Nanobody substitutions at a helix and strand of pantetheine-phosphate adenylyltransferase

A glutamine partway along a target helix is the landmark of this site, with the nanobody's CDR2 loop gathered around it and a β-strand running alongside. The target is pantetheine-phosphate adenylyltransferase from Mycoplasmoides, an enzyme of coenzyme A biosynthesis. All structures and binding effects here are model predictions, and none is an experimental measurement.

Target sequence: MKTKKALFAGTFEIFHSGHVDVLLQAAGLFDFVYVAVSYNPYKTNASPIDERLERAQAKIAELKLTNVAVIKNNGFGVICARLNGCQYLVRGIRNVNDVQHELDLATRNQELEPTIRTVLLVAKNELRHTSSTNILTPKK

Starting nanobody: QVQLVETGGGLVQPGGSLRLSCTASGFDFSSNQMTWYRQAPGKQRELVAVIFTNPAYVNYTDSVRGRFTISRDNTKNMVYLQMNSLKPEDTAVYYCNVPGRDSWGQGTQVTVSS

Structure prediction before any mutation:
Amino acid sequence: MKTKKALFAGTFEIFHSGHVDVLLQAAGLFDFVYVAVSYNPYKTNASPIDERLERAQAKIAELKLTNVAVIKNNGFGVICARLNGCQYLVRGIRNVNDVQHELDLATRNQELEPTIRTVLLVAKNELRHTSSTNILTPKK
Amino acid sequence: QVQLVETGGGLVQPGGSLRLSCTASGFDFSSNQMTWYRQAPGKQRELVAVIFTNPAYVNYTDSVRGRFTISRDNTKNMVYLQMNSLKPEDTAVYYCNVPGRDSWGQGTQVTVSS
Repeated sequence: MKTKKALFAGTFEIFHSGHVDVLLQAAGLFDFVYVAVSYNPYKTNASPIDERLERAQAKIAELKLTNVAVIKNNGFGVICARLNGCQYLVRGIRNVNDVQHELDLATRNQELEPTIRTVLLVAKNELRHTSSTNILTPKK
Repeated sequence: QVQLVETGGGLVQPGGSLRLSCTASGFDFSSNQMTWYRQAPGKQRELVAVIFTNPAYVNYTDSVRGRFTISRDNTKNMVYLQMNSLKPEDTAVYYCNVPGRDSWGQGTQVTVSS
């Protein structure tokens, strides 16, 4: 049977409880999960990628997850997924306000890599208010 | 091409210790986390220990936690497994690998027997 591998990409400035929930779901659904810490040159307040990588490694070690790798992503998440042999991208979704954005992103990603599918994982109800829904600052 | 060569296995009594080594080549070792696996006769291969690219962060399966220590030396492209307080249940062929790779080396046999 072919190994099912998924990539969960994000800036992960802090690997907060919403990220943990999505990762735990993904680690239970897929044979292997890559947590891809993405470079973001447009976030002037972002910590250096190596510090964000280290925080993700520390959290995943704390969670005792063994089917998870932590990697850097310097480009599009879907390309990172292809380069690492993943068949799936994982994204978290909290509410209807996320849906249009995630569908648009999934559509663009499928155009780039038709063989890679996006899987949307629904956050726990109590965690749907913890993520950065108030990141309203456009990159201007 | 990726090559991973496991050494250091042997026959030990219960309560004994062994140190396994894995020599890695053919890829960027320092940019990859490393994993030790083991396979007992008639059983599926299981994960034993994980070490991330920052070697301060490690993880272990519950049955070895507190007895085994994984470490790495990026200057020598090596990963190690220090196995203390060995039990008959630890008898297996031990393998190292990179995450998600489906090809395996010869492994090194560890036999714990009174």

Numbering is sequential along each chain rather than by an antibody scheme. Target residues are always marked as such, and the rest belong to the nanobody. Each trial is compared with the baseline, the best design up to that point.

Trial 1. N54→Q and Y57→G change CDR2. N54 hydrogen-bonds to target E54 and, through its backbone, target Q57. Y57 hydrogen-bonds to target E54 and lies along target E54, Q57, A58 and A61. The variant comes out far behind in the prediction, with no reliable binding mode. Removing the ring probably uncovers the helix, though either substitution could contribute.

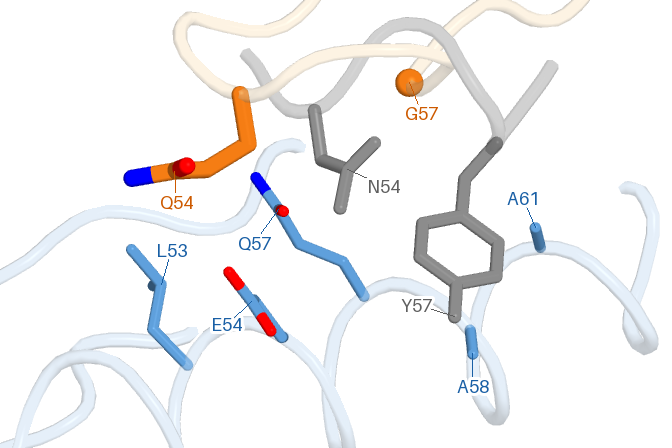
Y57→G and N54→Q near target E54, Q57, A58 and A61, with old side chains gray, new ones orange and target residues blue. These views use one predicted model apiece and draw its polar contacts as dashes; the discussion ignores those that don't recur across predictions.

Trial 2. F52→Y comes with N59→I. F52 rests against target Q57, I60, A61 and V70, while N59 touches target K64 and hydrogen-bonds to the backbone of target L65. Predicted binding is greatly reduced, and the nanobody cannot be placed with confidence. Tyrosine may push a hydroxyl into a greasy patch, and isoleucine has no side-chain hydrogen bond to offer.

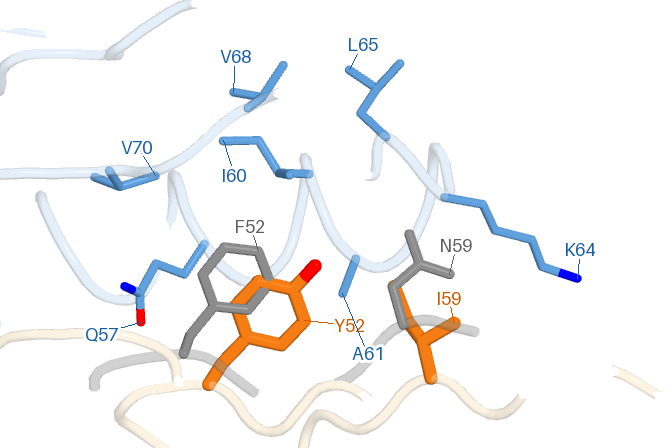
F52→Y and N59→I beside target Q57, I60, K64, L65 and V70.

Trial 3. T53→R, N54→T and Y57→P replace residues that hydrogen-bond to the helix: T53 to target Q57, Y57 to target E54, and N54 to both. Together they are predicted to destabilize the complex severely. No dependable pose remains, plausibly because arginine is bulky and proline both removes the ring and constrains the loop.

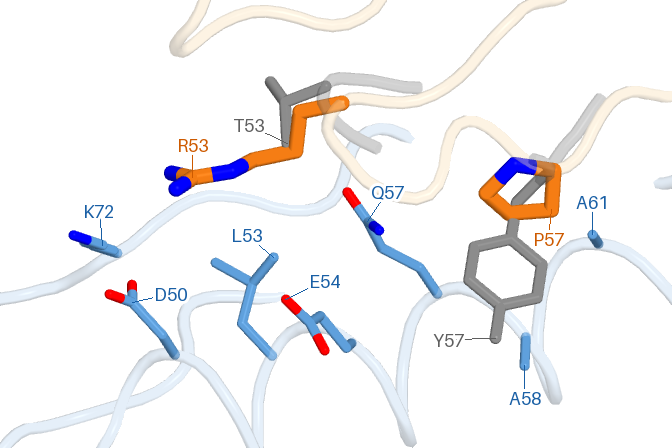
Y57→P and T53→R near target L53, E54, Q57 and A61.

Trial 4. The substitutions are A56→K, G100→I and R101→G. A56 and R101 have no lasting target contact, and G100 only grazes target K5, F32 and Y34. This design comes out ahead in the prediction and becomes the baseline. K56 has no steady partner and I100 makes only glancing contacts, but the G101 backbone hydrogen-bonds to target N84, and D102 gains a salt bridge with target K5. CDR3 may be settling into a better position, though no single substitution can be credited.

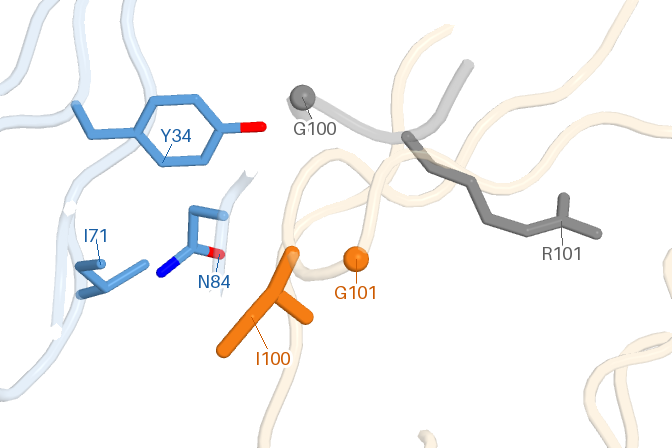
G100→I and R101→G near target Y34, I71 and N84, with the old binder overlaid on the new pose.

Trial 5. P99→N alters a CDR3 proline that sits against target F32, Y34 and A69 and makes a backbone hydrogen bond to target Y34. Predicted binding is sharply reduced, leaving no trustworthy pose. With isoleucine next door, the loop may depend on proline's rigidity and nonpolar contact.

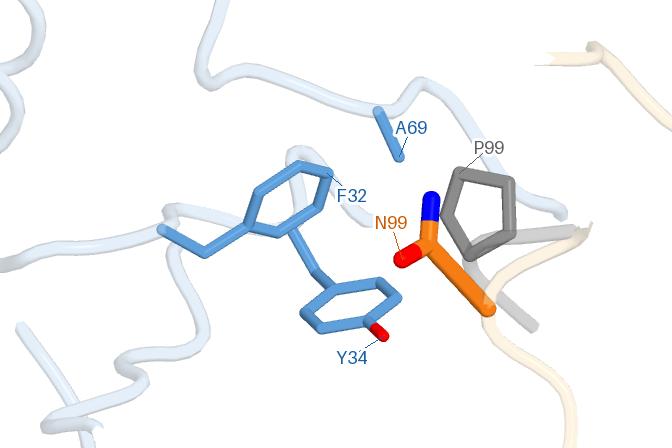
P99→N beside target F32, Y34 and A69.

Trial 6. N54→F replaces a side chain that hydrogen-bonds to target E54. The substitution is predicted to stabilize the complex and is carried forward. F54 lies against target L53 and E54, and its backbone hydrogen-bonds to target Q57. Covering the leucine and the glutamate's hydrocarbon stem apparently outweighs losing both the old bond and one from N59 to the backbone of target A61.

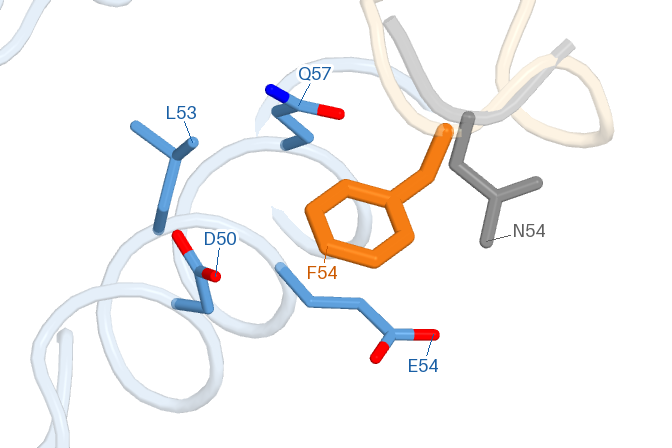
N54→F among target D50, L53, E54 and Q57.

Trial 7. F54→D exchanges the ring lying on target L53 and E54 for a small acid. The variant falls far behind in the prediction and finds no convincing pose. Aspartate probably gives up the nonpolar contact while being repelled by target E54 and nearby target D50.

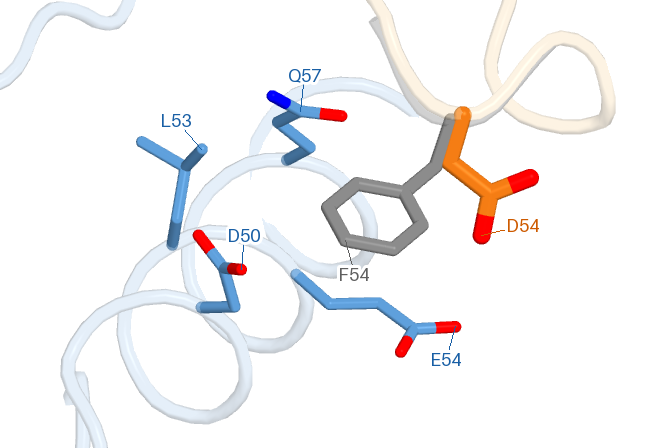
F54→D near target D50, L53, E54 and Q57, with the variant overlaid on the earlier pose.

Trial 8. F52→V shortens the side chain resting on target Q57, I60 and V70. On its own, this is predicted to destabilize the complex heavily, and the placement becomes uncertain. Valine is still hydrophobic, but probably too short to span the space between helix and strand.

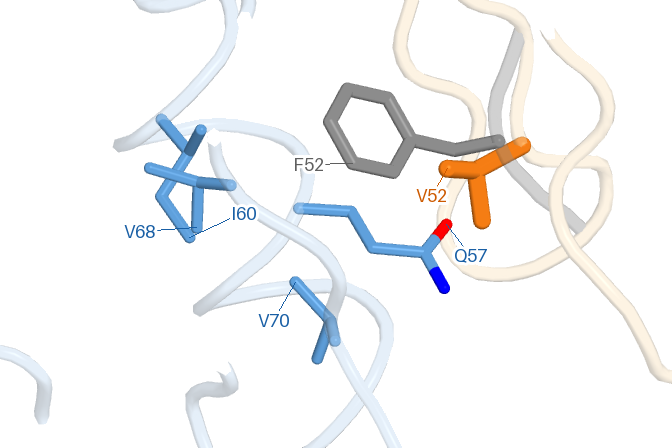
F52→V near target Q57, I60, V68 and V70, with the variant overlaid on the earlier pose.

Trial 9. F52→M and Y57→L swap two aromatic rings for nonaromatic side chains. F52 contacts target Q57, I60 and V70, and Y57 covers the helix from target E54 to A61. Predicted binding is much reduced, with no credible pose. Flat shape may matter beyond greasiness, although the two effects cannot be separated.

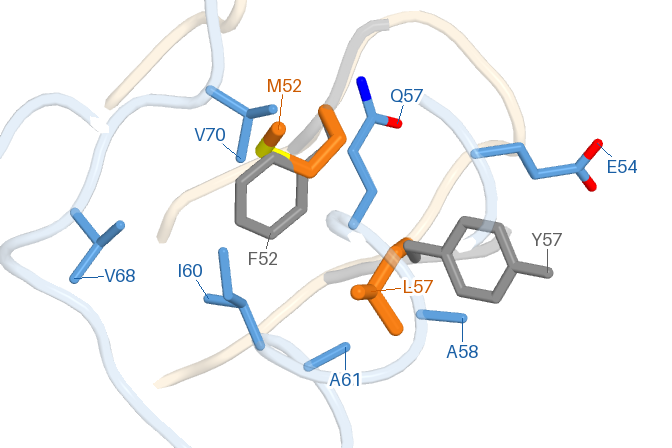
Y57→L and F52→M near target E54, Q57, I60 and V70, with the variant overlaid on the earlier pose.

Trial 10. F52→Y and Y57→L alter those same ring contacts, and V58→A trims a residue that only brushes target A61. The combination lands far behind in the prediction, without a settled pose. Since V58 is peripheral, the ring substitutions are the likelier causes.

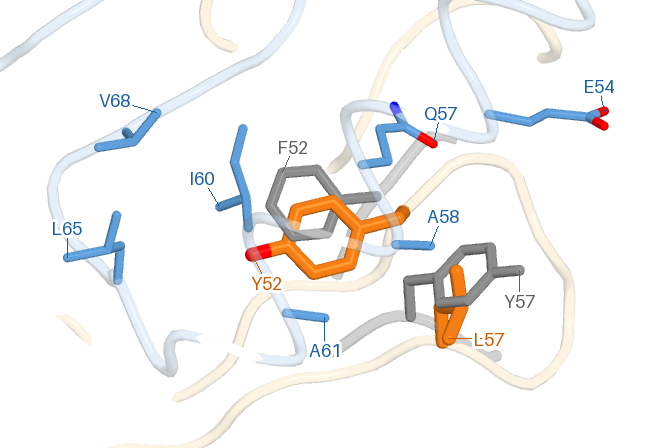
F52→Y and Y57→L beside target E54, Q57, I60 and A61.

Trial 11. V50→L, F54→Y and Y57→F go in together. V50 skims target L65 and T66, F54 lies on target L53 and E54, and Y57 covers the helix and hydrogen-bonds to target E54. Predicted binding is reduced, though a pose survives. L50 meets target T66, Y54 hydrogen-bonds to the backbone of target D50, F52 reaches target A61, and K56 forms a salt bridge with target E54. However, F57 loses the hydrogen bond and the contact with target A61, and Y54 leaves target L53. L47 and N59 also stop pressing against target N67 and L65, respectively. Keeping the rings may preserve the pose, with the losses outweighing the gains.

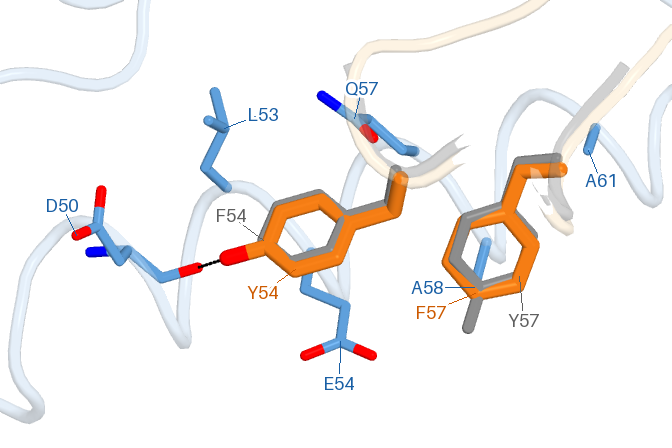
Y57→F and F54→Y near target D50, L53, E54, Q57 and A58.

Trial 12. F52→L, Y57→S and P99→I span two loops. F52 touches target Q57, I60 and V70, Y57 lines the helix, and P99 meets target F32, Y34 and A69. The set is predicted to destabilize the complex greatly. No reliable pose emerges, perhaps because several separate contacts are disturbed at once.

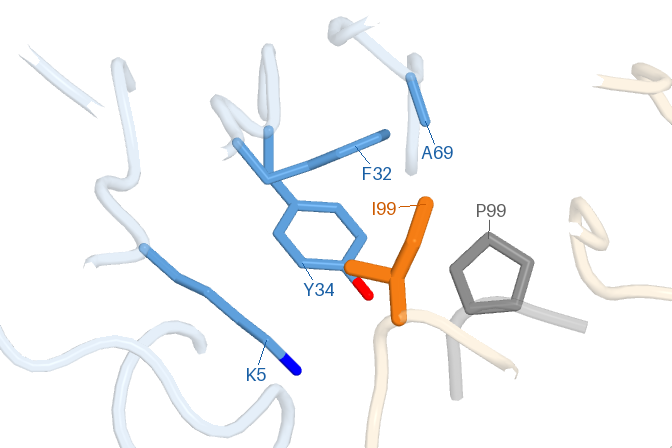
P99→I beside target K5, F32, Y34 and A69.

Trial 13. Q33→A shortens a CDR1 side chain that hydrogen-bonds to the backbone of target V68 and V70 and rests on target A69. Predicted binding is drastically reduced, and the model cannot position the nanobody securely. A glutamine amide can both donate and accept hydrogen bonds along a strand edge, so alanine likely removes an anchor.

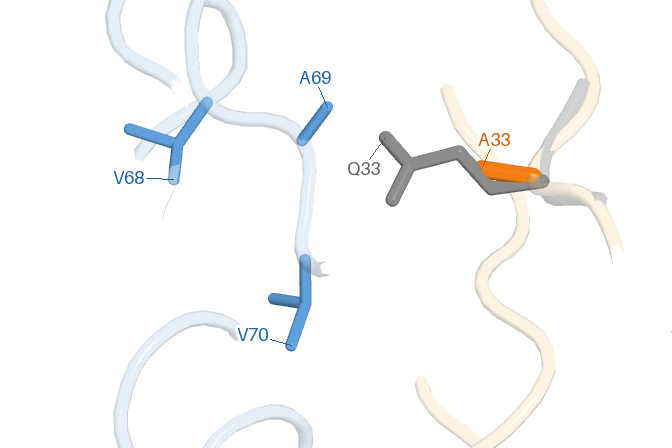
Q33→A near target V68, A69 and V70, with the variant overlaid on the earlier pose.

Trial 14. F52→Y is paired with N59→G. F52 sits on target Q57, I60 and V70. N59 hydrogen-bonds to the backbone of target I60 and L65 and nestles against target A61, K64 and L65. This pair ends far behind in the prediction, with its pose unresolved. Glycine cannot reach the backbone at the helix's end, but the added hydroxyl at 52 could also be responsible.

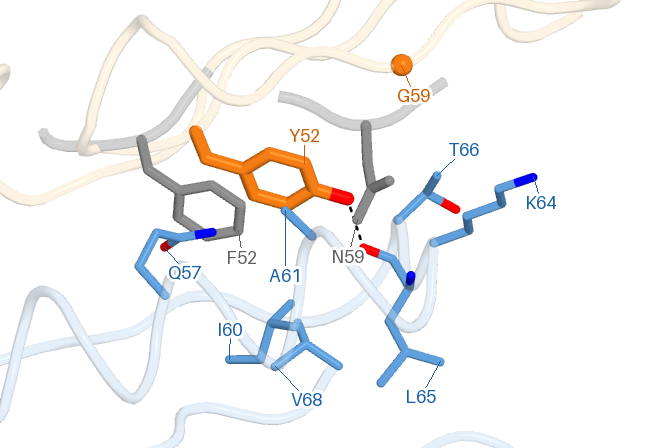
F52→Y and N59→G near target Q57, I60, K64 and L65.

Trial 15. Q33→Y and N59→Y replace the amides that bond to target backbone, Q33 at target V68 and V70 and N59 at target I60 and L65. The pair is predicted to destabilize the complex strongly, and no firm pose appears. Tyrosine is probably too bulky to reproduce these close polar contacts.

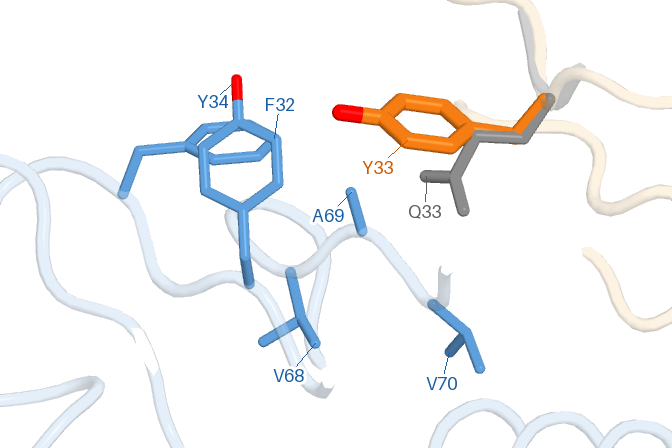
Q33→Y near target F32, Y34, V68, A69 and V70, with the variant overlaid on the earlier pose.

Trial 16. The trial combines F52→Q, F54→Y and I100→L. F52 contacts target Q57, I60 and V70, F54 covers target L53 and E54, and I100 just reaches target N84. Predicted binding is reduced by a wide margin, with no dependable placement. Y54 allowed a pose in trial 11, so suspicion falls mainly on the polar glutamine at 52.

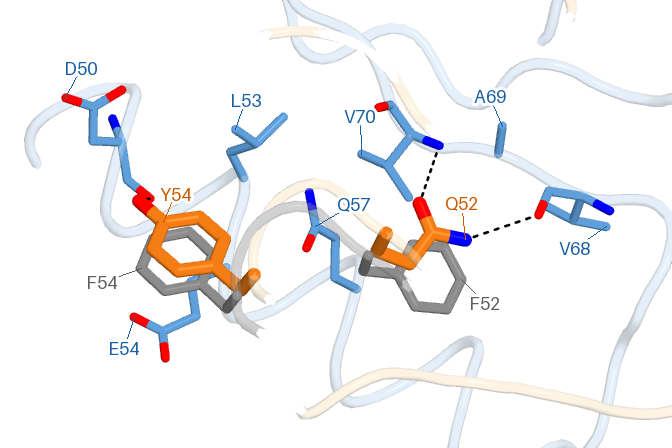
F54→Y and F52→Q near target L53, E54, Q57 and V70.

Trial 17. P99→N comes with I100→G. P99 lies against target F32 and A69 and makes a backbone hydrogen bond to target Y34, while I100 grazes target N84. The pair comes out ahead in the prediction and becomes the baseline. N99 loses the nonpolar contacts but keeps the bond, the G100 backbone hydrogen-bonds to target K5 and Y34, and K56 gains a salt bridge with target E54. The contrast with trial 5 suggests that glycine lets a proline-free loop bring its backbone to the target, although the baselines also differ at 54.

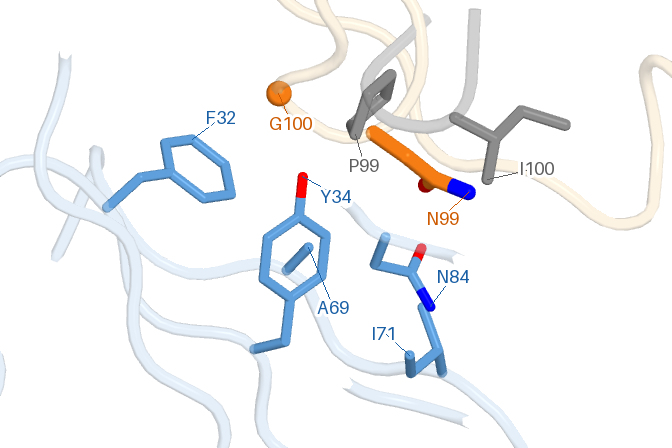
P99→N and I100→G near target F32, Y34, A69, I71 and N84.

Trial 18. T53→E, F54→P and Y57→L rework the helix contacts. T53 hydrogen-bonds to target Q57, F54 covers target L53, E54 and Q57, and Y57 runs from target E54 to A61. Predicted binding is greatly reduced, and no confident placement is found. Likely contributors are the two missing rings, proline's lack of a backbone NH, and an added acid near an acidic stretch of helix.

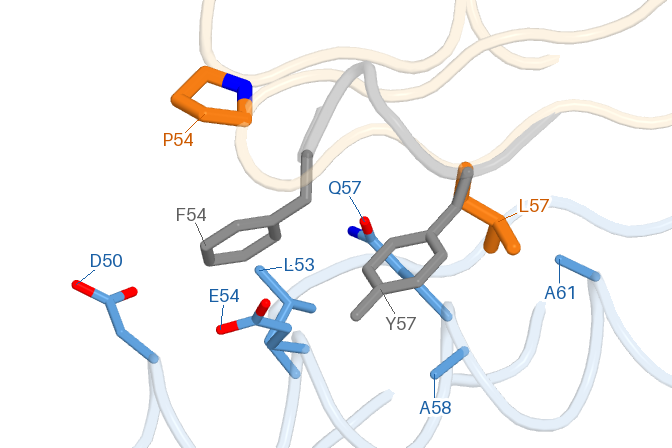
Y57→L and F54→P near target L53, E54, Q57 and A61, with the variant overlaid on the earlier pose.

The best design is that of trial 17, which comes out far ahead of the start in the prediction and has a confidently modelled interface. It carries N54→F, A56→K, P99→N and R101→G, with position 100 back at glycine.

Final nanobody: QVQLVETGGGLVQPGGSLRLSCTASGFDFSSNQMTWYRQAPGKQRELVAVIFTFPKYVNYTDSVRGRFTISRDNTKNMVYLQMNSLKPEDTAVYYCNVNGGDSWGQGTQVTVSS

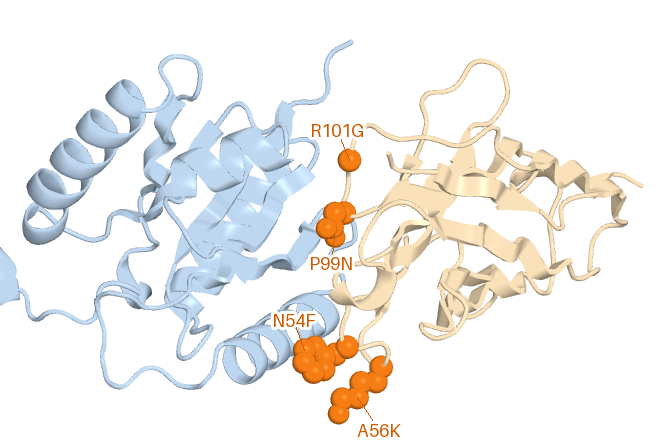
The whole final complex, with the target pale blue, the binder pale orange and side chains that differ from the start as orange spheres.

The predictions favor aromatic cover of the target helix: F52 against target Q57, I60 and V70, F54 over target L53 and E54, and Y57 along the helix with a hydrogen bond to target E54. They also favor small or slender polar side chains, with Q33 on the strand backbone, T53 at target Q57 and N59 at the helix's end. The evidence is most direct for Q33, F52 and F54, since T53, Y57 and N59 only change in combinations. In the final design, K56 complements target E54, and a glycine-rich CDR3 offers its backbone to target K5 and Y34. The predictions argue against shrinking Q33 or F52, putting an acid at 54, giving up the ring at 57, and placing asparagine at 99 while 100 is isoleucine.